# Antibody replacements against ribonuclease P protein component 1

The target was ribonuclease P protein component 1 from Nitrosopumilus maritimus, possibly a single domain of it. The site consisted mostly of strands, with contributions from loops and a helix.

Target sequence: MITADNITSHEFIGLNTEIVQSTNPQVIGLNGRIENETKSMFTINTENGMKSIAKSTSNWKFSIDSNDVIVEGSRIAKRPFDRIGGKA

Starting antibody Fv: VH: EVQLVESGGGLVQPGRSLRLSCTASGFTFRYSAMDWVRQAPGKGLEWVAEIATLGDFVHTEYAESVKGRFTISRDDSKSIVYLQMNSLRTEDTALYYCTRSSNLEGIIILLPDLDVWGKGTTVTVSS VL: DIQMTQSPSSVSASVGDRVTITCRASQSIYNKLNWYQQKPGKAPKLLIYKASNLESGVPSRFSGSGSGTDFTLTISSLQPEDFASYFCQQSRDYPRTFGGGTKVEME

The two are predicted to dock like this:
Amino acid sequence: MITADNITSHEFIGLNTEIVQSTNPQVIGLNGRIENETKSMFTINTENGMKSIAKSTSNWKFSIDSNDVIVEGSRIAKRPFDRIGGKA
Amino acid sequence: EVQLVESGGGLVQPGRSLRLSCTASGFTFRYSAMDWVRQAPGKGLEWVAEIATLGDFVHTEYAESVKGRFTISRDDSKSIVYLQMNSLRTEDTALYYCTRSSNLEGIIILLPDLDVWGKGTTVTVSS
Amino acid sequence: DIQMTQSPSSVSASVGDRVTITCRASQSIYNKLNWYQQKPGKAPKLLIYKASNLESGVPSRFSGSGSGTDFTLTISSLQPEDFASYFCQQSRDYPRTFGGGTKVEME
């Protein structure tokens, strides 16, 4: 179960997200399902096609079961393996 | 001890402005969402506005009845949340409560639970 | 907006009685419902959050249940300090909305 307490340690592939703040104002409002993730990037399936966006330049809204949350991208700029706790 | 103290209420004529303040103590203010909720005399509770911050990012939400007239803001250095109320109407007459919820460092939780309430400050809008 | 319908609007009860108050949401709010107590001239006090979690310092005679659209606050054995108004509040969507309240008063 994804919660505000564990979202920064969770796998992000399959979650819907929206950029709510960014150093690049042109990406604010961009949203969709996360299809792939690297250390620095999300690849997002949007209505205008697949987009790869740097995590750390933006604040990301996630729609999860408990509450919607907004997370600083810099806090989640790790490889999924390193973030999810197999090597904590 | 967590405390919220509202001030700035009073009697004003329709069309005028008033600024409410809420001074917070006893918790890490910058991690909390802050809300204003009002209660008209003899009536139920009506949510007015919410503010939360994440670094320089500010998230605000407003009830439709006040949107465009009221502005919520905060000064994290002073631990104060404000409600600027412009173009006041008689239906804005109420006891205005400041309330908070805790967030996590680095995360804004939207619609968090309102766990501490102040005693309120009274706004009366009358000719 | 999510409408919260609270019933009854008032209840007359005696110390020791079991009191049940209900809220119905106009659409699913999952478990995102809070219960508040408000005594005359006082600010609301959080009793229960996320439908069923008792806030710290709240007596165990208070309990909450429900999910989705139908929710219940129960006071298992009413005490003199429990005569007050009670409000539910949904936190699923903006704007936050409250039920109309239930006044629990001495019979």

Numbering is sequential along each chain. Antibody residues are marked heavy or light, and unmarked residues belong to the target. All structures and binding outcomes here were predicted computationally, not measured.

## Mutant 1

Heavy p.Ile107Met and p.Ile108Glu replaced isoleucines lying against Val69 and Ile70, respectively, the latter also pairing backbones with Ile70. The modelled interaction got far weaker. No reliable placement emerged, perhaps because glutamate brought charge to a hydrophobic surface.

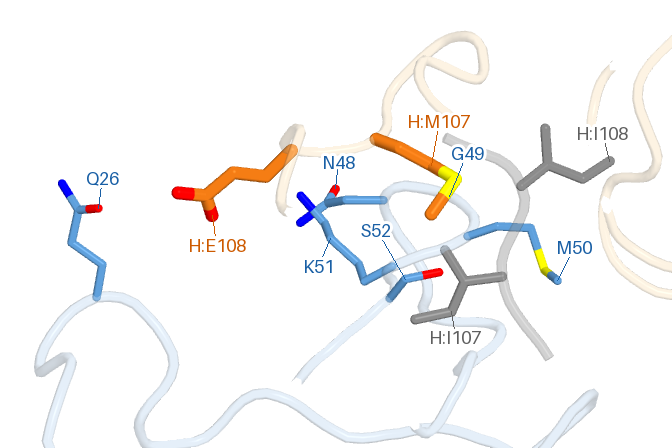
Heavy p.Ile107Met and p.Ile108Glu are overlaid on the new pose, old side chains gray and new orange, with target Gln26 and Asn48 to Ser52 blue. These views use one predicted model apiece and draw its polar contacts as dashes; the text follows the consensus of the predictions, so the two can differ.

## Mutant 2

Heavy p.Leu104Phe, p.Pro112Leu and p.Asp115Glu changed a leucine touching Ala4 and Asp5, plus two residues without stable contacts. This mutant scored slightly above the start and became the baseline. Among the new residues, only heavy Leu112 grazed the target, at Asn67. The benefit may have been indirect, since heavy Tyr31 gained a hydrogen bond to Glu72.

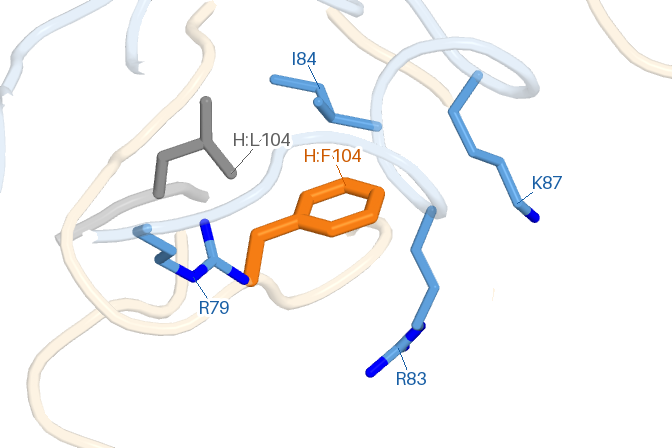
Heavy p.Leu104Phe is overlaid on the new pose with Arg79, Arg83, Ile84 and Lys87.

## Mutant 3

Heavy p.Ser102Gln accompanied the reversions p.Phe104Leu and p.Glu115Asp, all at positions lacking lasting contacts. Predicted binding hardly changed, and the baseline stayed. The pose shifted, with heavy Leu104 meeting Lys87. Neither reverted replacement appeared essential.

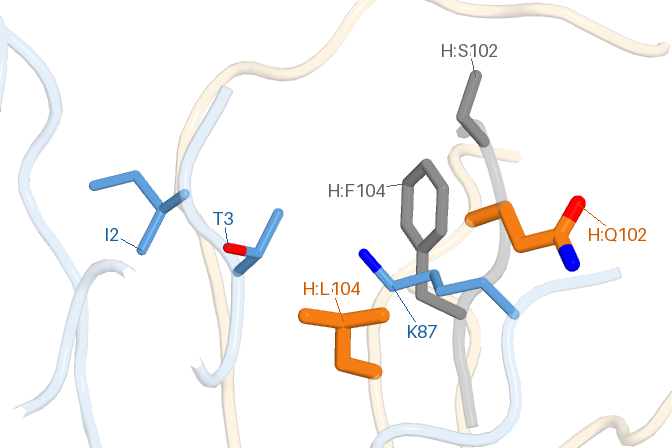
Heavy p.Phe104Leu and p.Ser102Gln are overlaid on the new pose with Ile2, Thr3 and Lys87.

## Mutant 4

Heavy p.Tyr31Arg removed a hydrogen-bond partner of Glu72 and Arg75, while p.Ile107Leu altered a residue touching Val69 and Val71. The pair scored level with the baseline and was dropped. The arginine found no stable partner, but the leucine met Val71 and Phe81. New backbone bonds from heavy Asn103 to Gly85 and Gly86 possibly compensated.

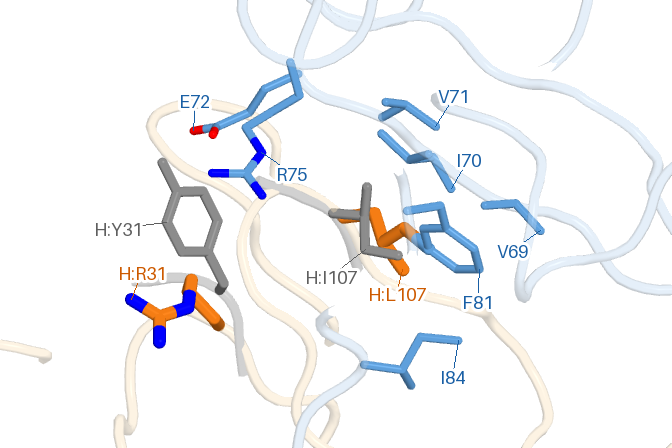
Heavy p.Ile107Leu and p.Tyr31Arg appear with Val69 to Glu72, Arg75 and Phe81.

## Mutant 5

Heavy p.Tyr31Gln replaced the same partner of Glu72 and Arg75, and p.Phe104Arg changed an unengaged residue. The modelled interaction held steady, so the baseline remained. The glutamine made no lasting contact, and a salt bridge from the arginine to Asp5 may have offset one lost between heavy Glu105 and Arg75.

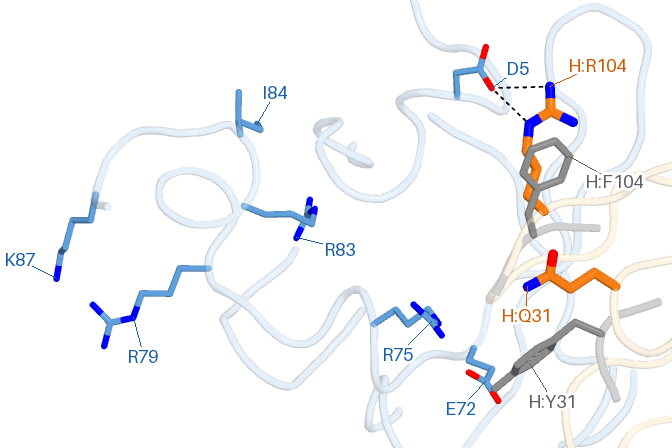
Heavy p.Phe104Arg and p.Tyr31Gln appear with Asp5, Glu72 and Arg75.

## Mutant 6

Heavy p.Tyr31His and p.Glu105Gly replaced two partners of Arg75: the tyrosine that also bonded to Glu72, and a salt-bridging glutamate. They were predicted to weaken binding. Histidine only brushed Arg75, glycine lost contact, and heavy Gly106 lost its backbone bond to Glu72. Removing both polar side chains probably loosened this end of the interface.

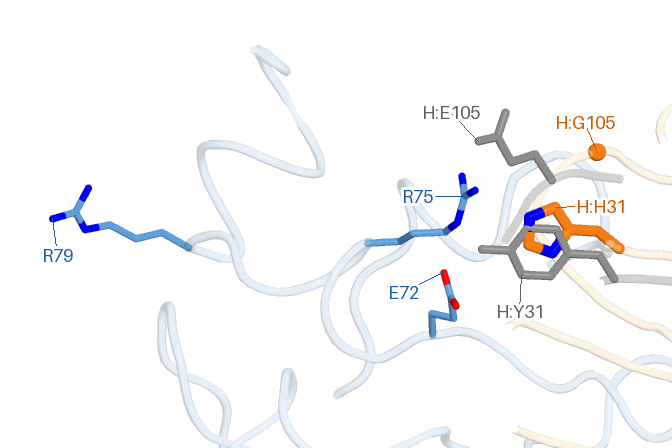
Heavy p.Tyr31His and p.Glu105Gly appear with Glu72, Arg75 and Arg79.

## Mutant 7

Heavy p.Ser102Glu and p.Leu111Gly came with light p.Tyr30Ser. The old serine was unengaged, the leucine's backbone bonded to Asn67, and the tyrosine grazed Ser66. The mutant scored below the baseline. The new residues merely brushed Ile84, Asn67 and Ser66, respectively, and glycine may have made the loop too flexible.

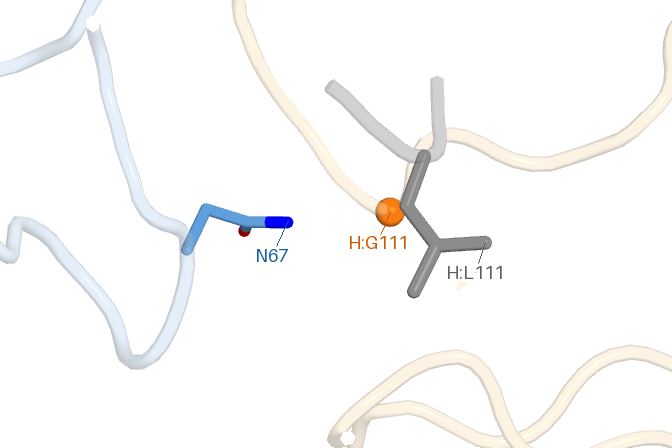
Heavy p.Leu111Gly is shown with Asn67.

## Mutant 8

Heavy p.Ser102His and p.Asp113Tyr changed two CDR-H3 residues without stable target contacts. They were predicted to improve binding and entered the baseline. Neither new side chain engaged the target, and although heavy Asp56 now met Gln21, the contacts did not readily explain the gain.

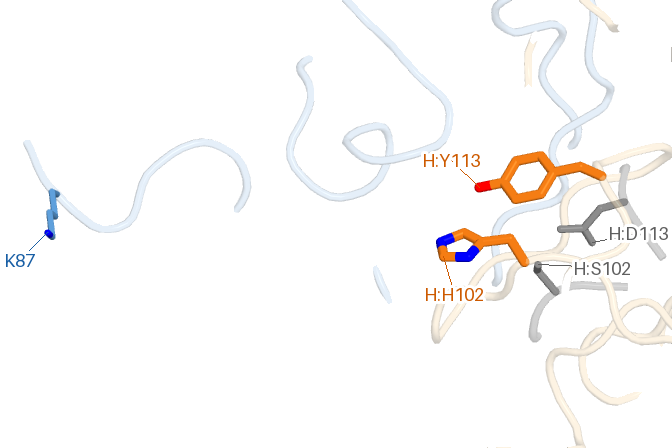
Heavy p.Ser102His and p.Asp113Tyr are shown with Lys87.

## Mutant 9

Heavy p.Thr53Val altered a noncontacting residue, and p.Asp56Ser one resting against Gln21. Predicted binding was similar, and neither was kept. The valine stayed unengaged, while the serine hydrogen-bonded to Gln21, perhaps balancing the contacts heavy Ile107 lost with Val69 and Val71.

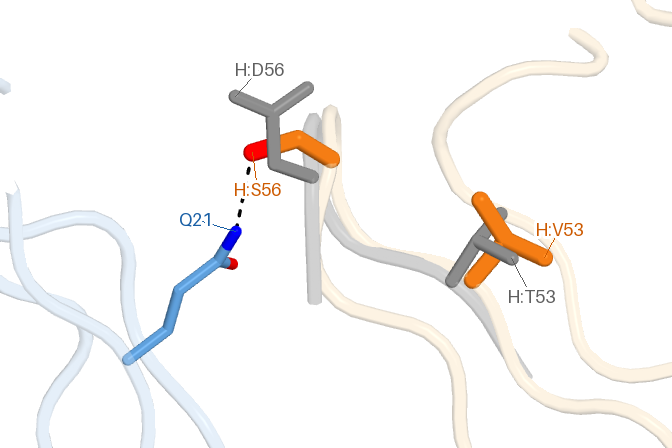
Heavy p.Asp56Ser and p.Thr53Val appear with Gln21.

## Mutant 10

Heavy p.Phe57Ile replaced a ring covering Val20, Gln21 and Ile70, and p.Phe104His one touching Asp5. Together they were predicted to diminish binding sharply. Histidine hydrogen-bonded to Asp5, while isoleucine kept Val20 and Gln21 but traded Ile70 for Asn59. Several bonds to Glu72 also vanished, suggesting that the ring at heavy 57 had helped seat the antibody.

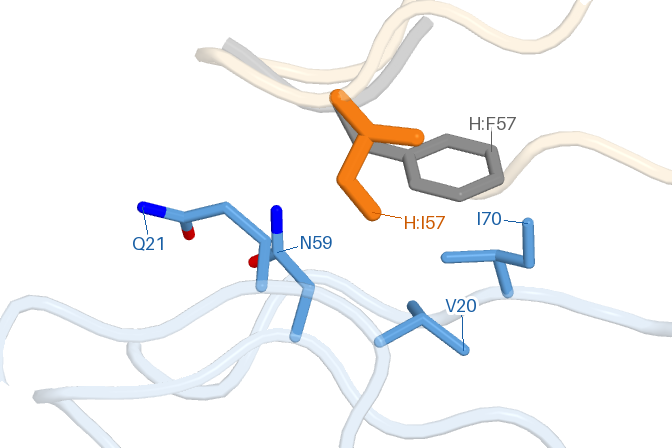
Heavy p.Phe57Ile is shown with Val20, Gln21, Asn59 and Ile70.

## Mutant 11

Heavy p.Tyr31Gly removed the side chain bonding to Glu72 and Arg75, and p.Phe104Leu changed a neighbor of Asp5. The mutant scored about even with the baseline, which stood. Glycine made no stable contact and leucine met Ala4, so both rings seemed dispensable.

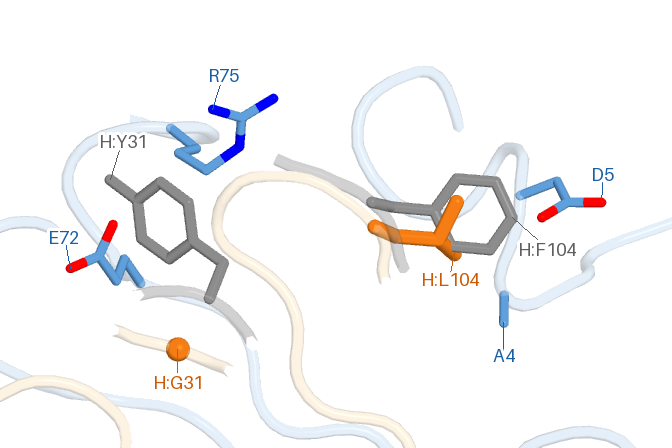
Heavy p.Phe104Leu and p.Tyr31Gly appear with Ala4, Asp5, Glu72 and Arg75.

## Mutant 12

Heavy p.Tyr31His and p.Phe104Leu changed those same partners of Glu72, Arg75 and Asp5, while p.Ile107Gly removed a side chain nestled among Ala4, Ile7, Val69 and Val71. The modelled interaction got weaker. Leucine retained Asp5, histidine grazed Glu72 and Arg75, and glycine only skimmed Ile70 and Val71. Given the tolerance at the other two positions, lost hydrophobic packing at heavy 107 was the likeliest cause.

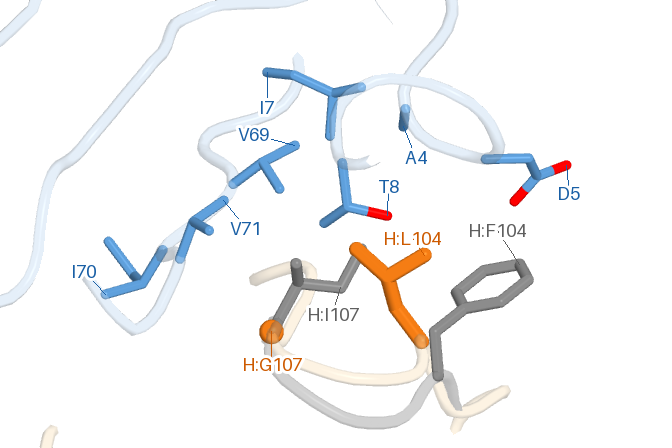
Heavy p.Ile107Gly and p.Phe104Leu appear with Ala4, Asp5, Ile7 and Val69 to Val71.

## Mutant 13

Heavy p.Leu54Tyr replaced a leucine contacting Asn59 and Ile70 to Glu72, and p.Gly106Arg a glycine pairing backbones with Glu72. The result scored far below the baseline. It could not be placed reliably, and either larger side chain might have crowded the target strand.

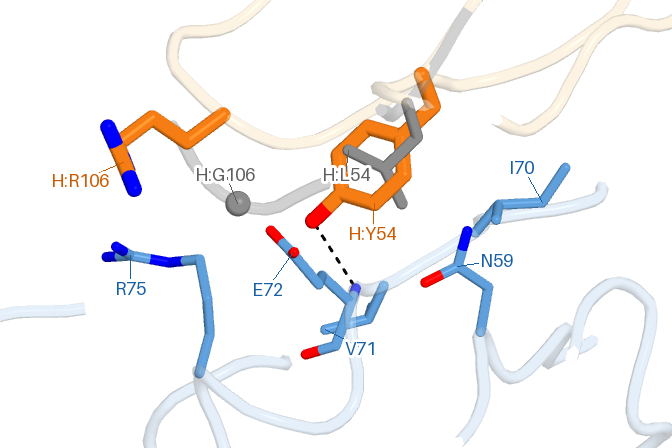
Heavy p.Leu54Tyr and p.Gly106Arg appear with Asn59, Ile70 to Glu72 and Arg75.

## Mutant 14

Heavy p.Leu54Phe changed that same leucine beside Asn59 and Ile70 to Glu72, while p.Ile109Thr altered a residue touching Ala4, Asn67 and Val69. They were predicted to impair binding severely. The pose was again uncertain. An oversized ring, lost hydrophobic surface or both could have been responsible.

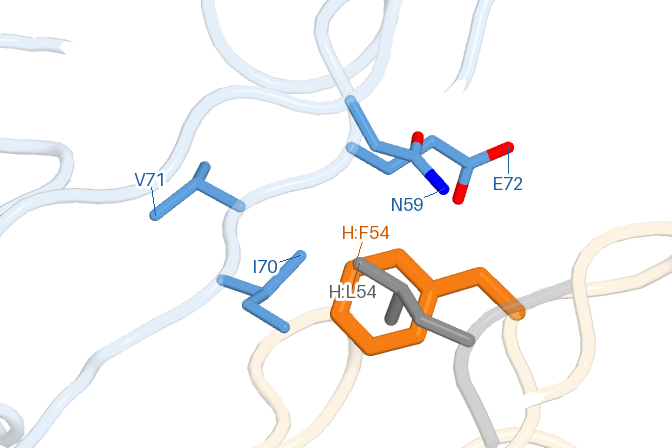
Heavy p.Leu54Phe is shown with Asn59 and Ile70 to Glu72.

## Mutant 15

Heavy p.Leu54Ile and p.Ile107Tyr replaced the leucine over Asn59 and Ile70 to Glu72, and the isoleucine among Ala4, Ile7, Val69 and Val71. Predicted binding was essentially unchanged, and the baseline stayed. The new isoleucine still met Asn59, Ile70 and Glu72. Tyrosine kept its predecessor's partners, added Thr8 and bonded to Ala4's backbone, so this position apparently had room for a ring.

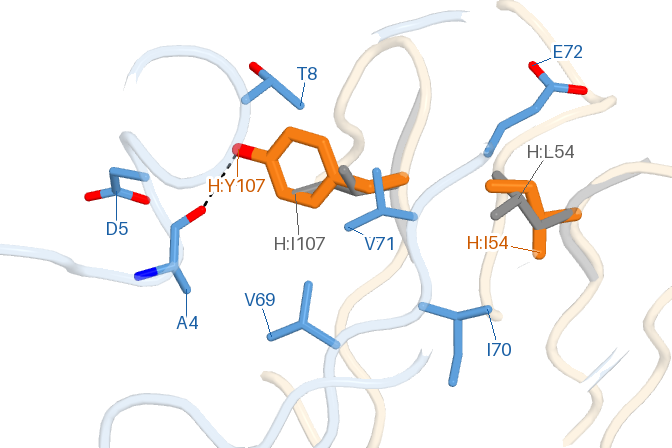
Heavy p.Ile107Tyr and p.Leu54Ile appear with Ala4, Thr8 and Val69 to Glu72.

## Mutant 16

Heavy p.Thr53Val changed the unengaged threonine, and p.Leu111Asn a leucine whose backbone bonded to Asn67. The pair was predicted to strengthen binding and joined the baseline. Valine still lacked contacts, whereas asparagine hydrogen-bonded to Asp68's backbone. That bond plausibly secured the loop, though the asparagine was never tested alone.

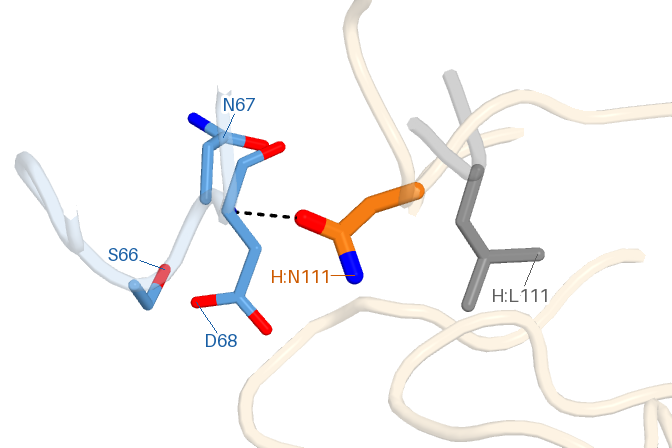
Heavy p.Leu111Asn is shown with Ser66, Asn67 and Asp68.

## Mutant 17

Heavy p.Tyr113Leu replaced a noncontacting ring, and light p.Arg92Thr an arginine salt-bridged to Asp68. The modelled interaction became much weaker. Leucine reached Lys87, but threonine only brushed Ser66. Losing the charge pair probably mattered, although the tyrosine may also have supported the loop.

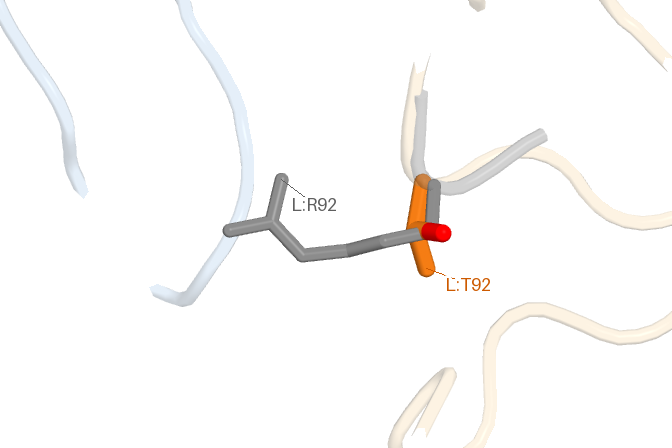
Light p.Arg92Thr is overlaid on the new pose, with no target residue near enough to draw.

## Mutant 18

Heavy p.Asp56Gln changed a residue grazing Gln21, and light p.Lys32Thr a lysine lying against and hydrogen-bonding to Asn67. This mutant scored below the baseline. Glutamine had no stable partner and threonine just reached Ser66, probably being too short to hold Asn67.

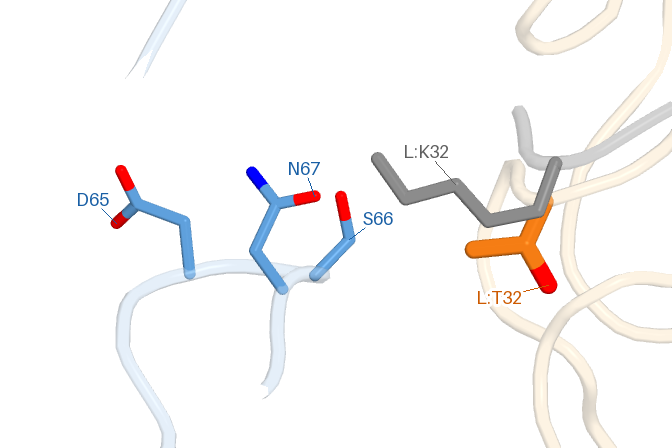
Light p.Lys32Thr is shown with Asp65, Ser66 and Asn67.

## The final design and what the target favored

Mutant 16 was the overall best, scoring far above the start with a moderately confident predicted interface. It carried heavy p.Thr53Val, p.Ser102His, p.Leu104Phe, p.Leu111Asn, p.Pro112Leu, p.Asp113Tyr and p.Asp115Glu.

Final sequences: VH: EVQLVESGGGLVQPGRSLRLSCTASGFTFRYSAMDWVRQAPGKGLEWVAEIAVLGDFVHTEYAESVKGRFTISRDDSKSIVYLQMNSLRTEDTALYYCTRSHNFEGIIILNLYLEVWGKGTTVTVSS VL: DIQMTQSPSSVSASVGDRVTITCRASQSIYNKLNWYQQKPGKAPKLLIYKASNLESGVPSRFSGSGSGTDFTLTISSLQPEDFASYFCQQSRDYPRTFGGGTKVEME

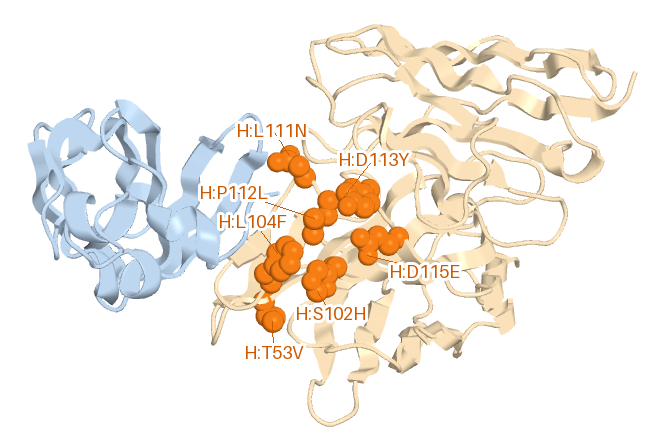
The final complex shows the target in pale blue, the antibody in pale orange and side chains differing from the start as orange spheres.

The predictions favored a CDR-H3 running along the target strand, with heavy Gly106, Ile108 and Leu110 pairing backbones with Glu72, Ile70 and Asp68. Hydrophobic side chains covered that strand: leucine or isoleucine at heavy 54, phenylalanine at heavy 57, leucine at heavy 110, and something substantial, such as isoleucine, leucine or tyrosine, at heavy 107.

Polar partners were favored at the ends: heavy Glu105 for Arg75, light Lys32 for Asn67, and light Arg92 and heavy Asn111 for Asp68. Heavy 31 and 104 tolerated considerable variety.

Because replacements came in groups, individual blame remained uncertain. Still, the predictions argued against aromatics at heavy 54, losing the ring at heavy 57, bulk at heavy 106, charge at heavy 108, glycine at heavy 105, 107 or 111, and shortening the basic residues at light 32 and 92.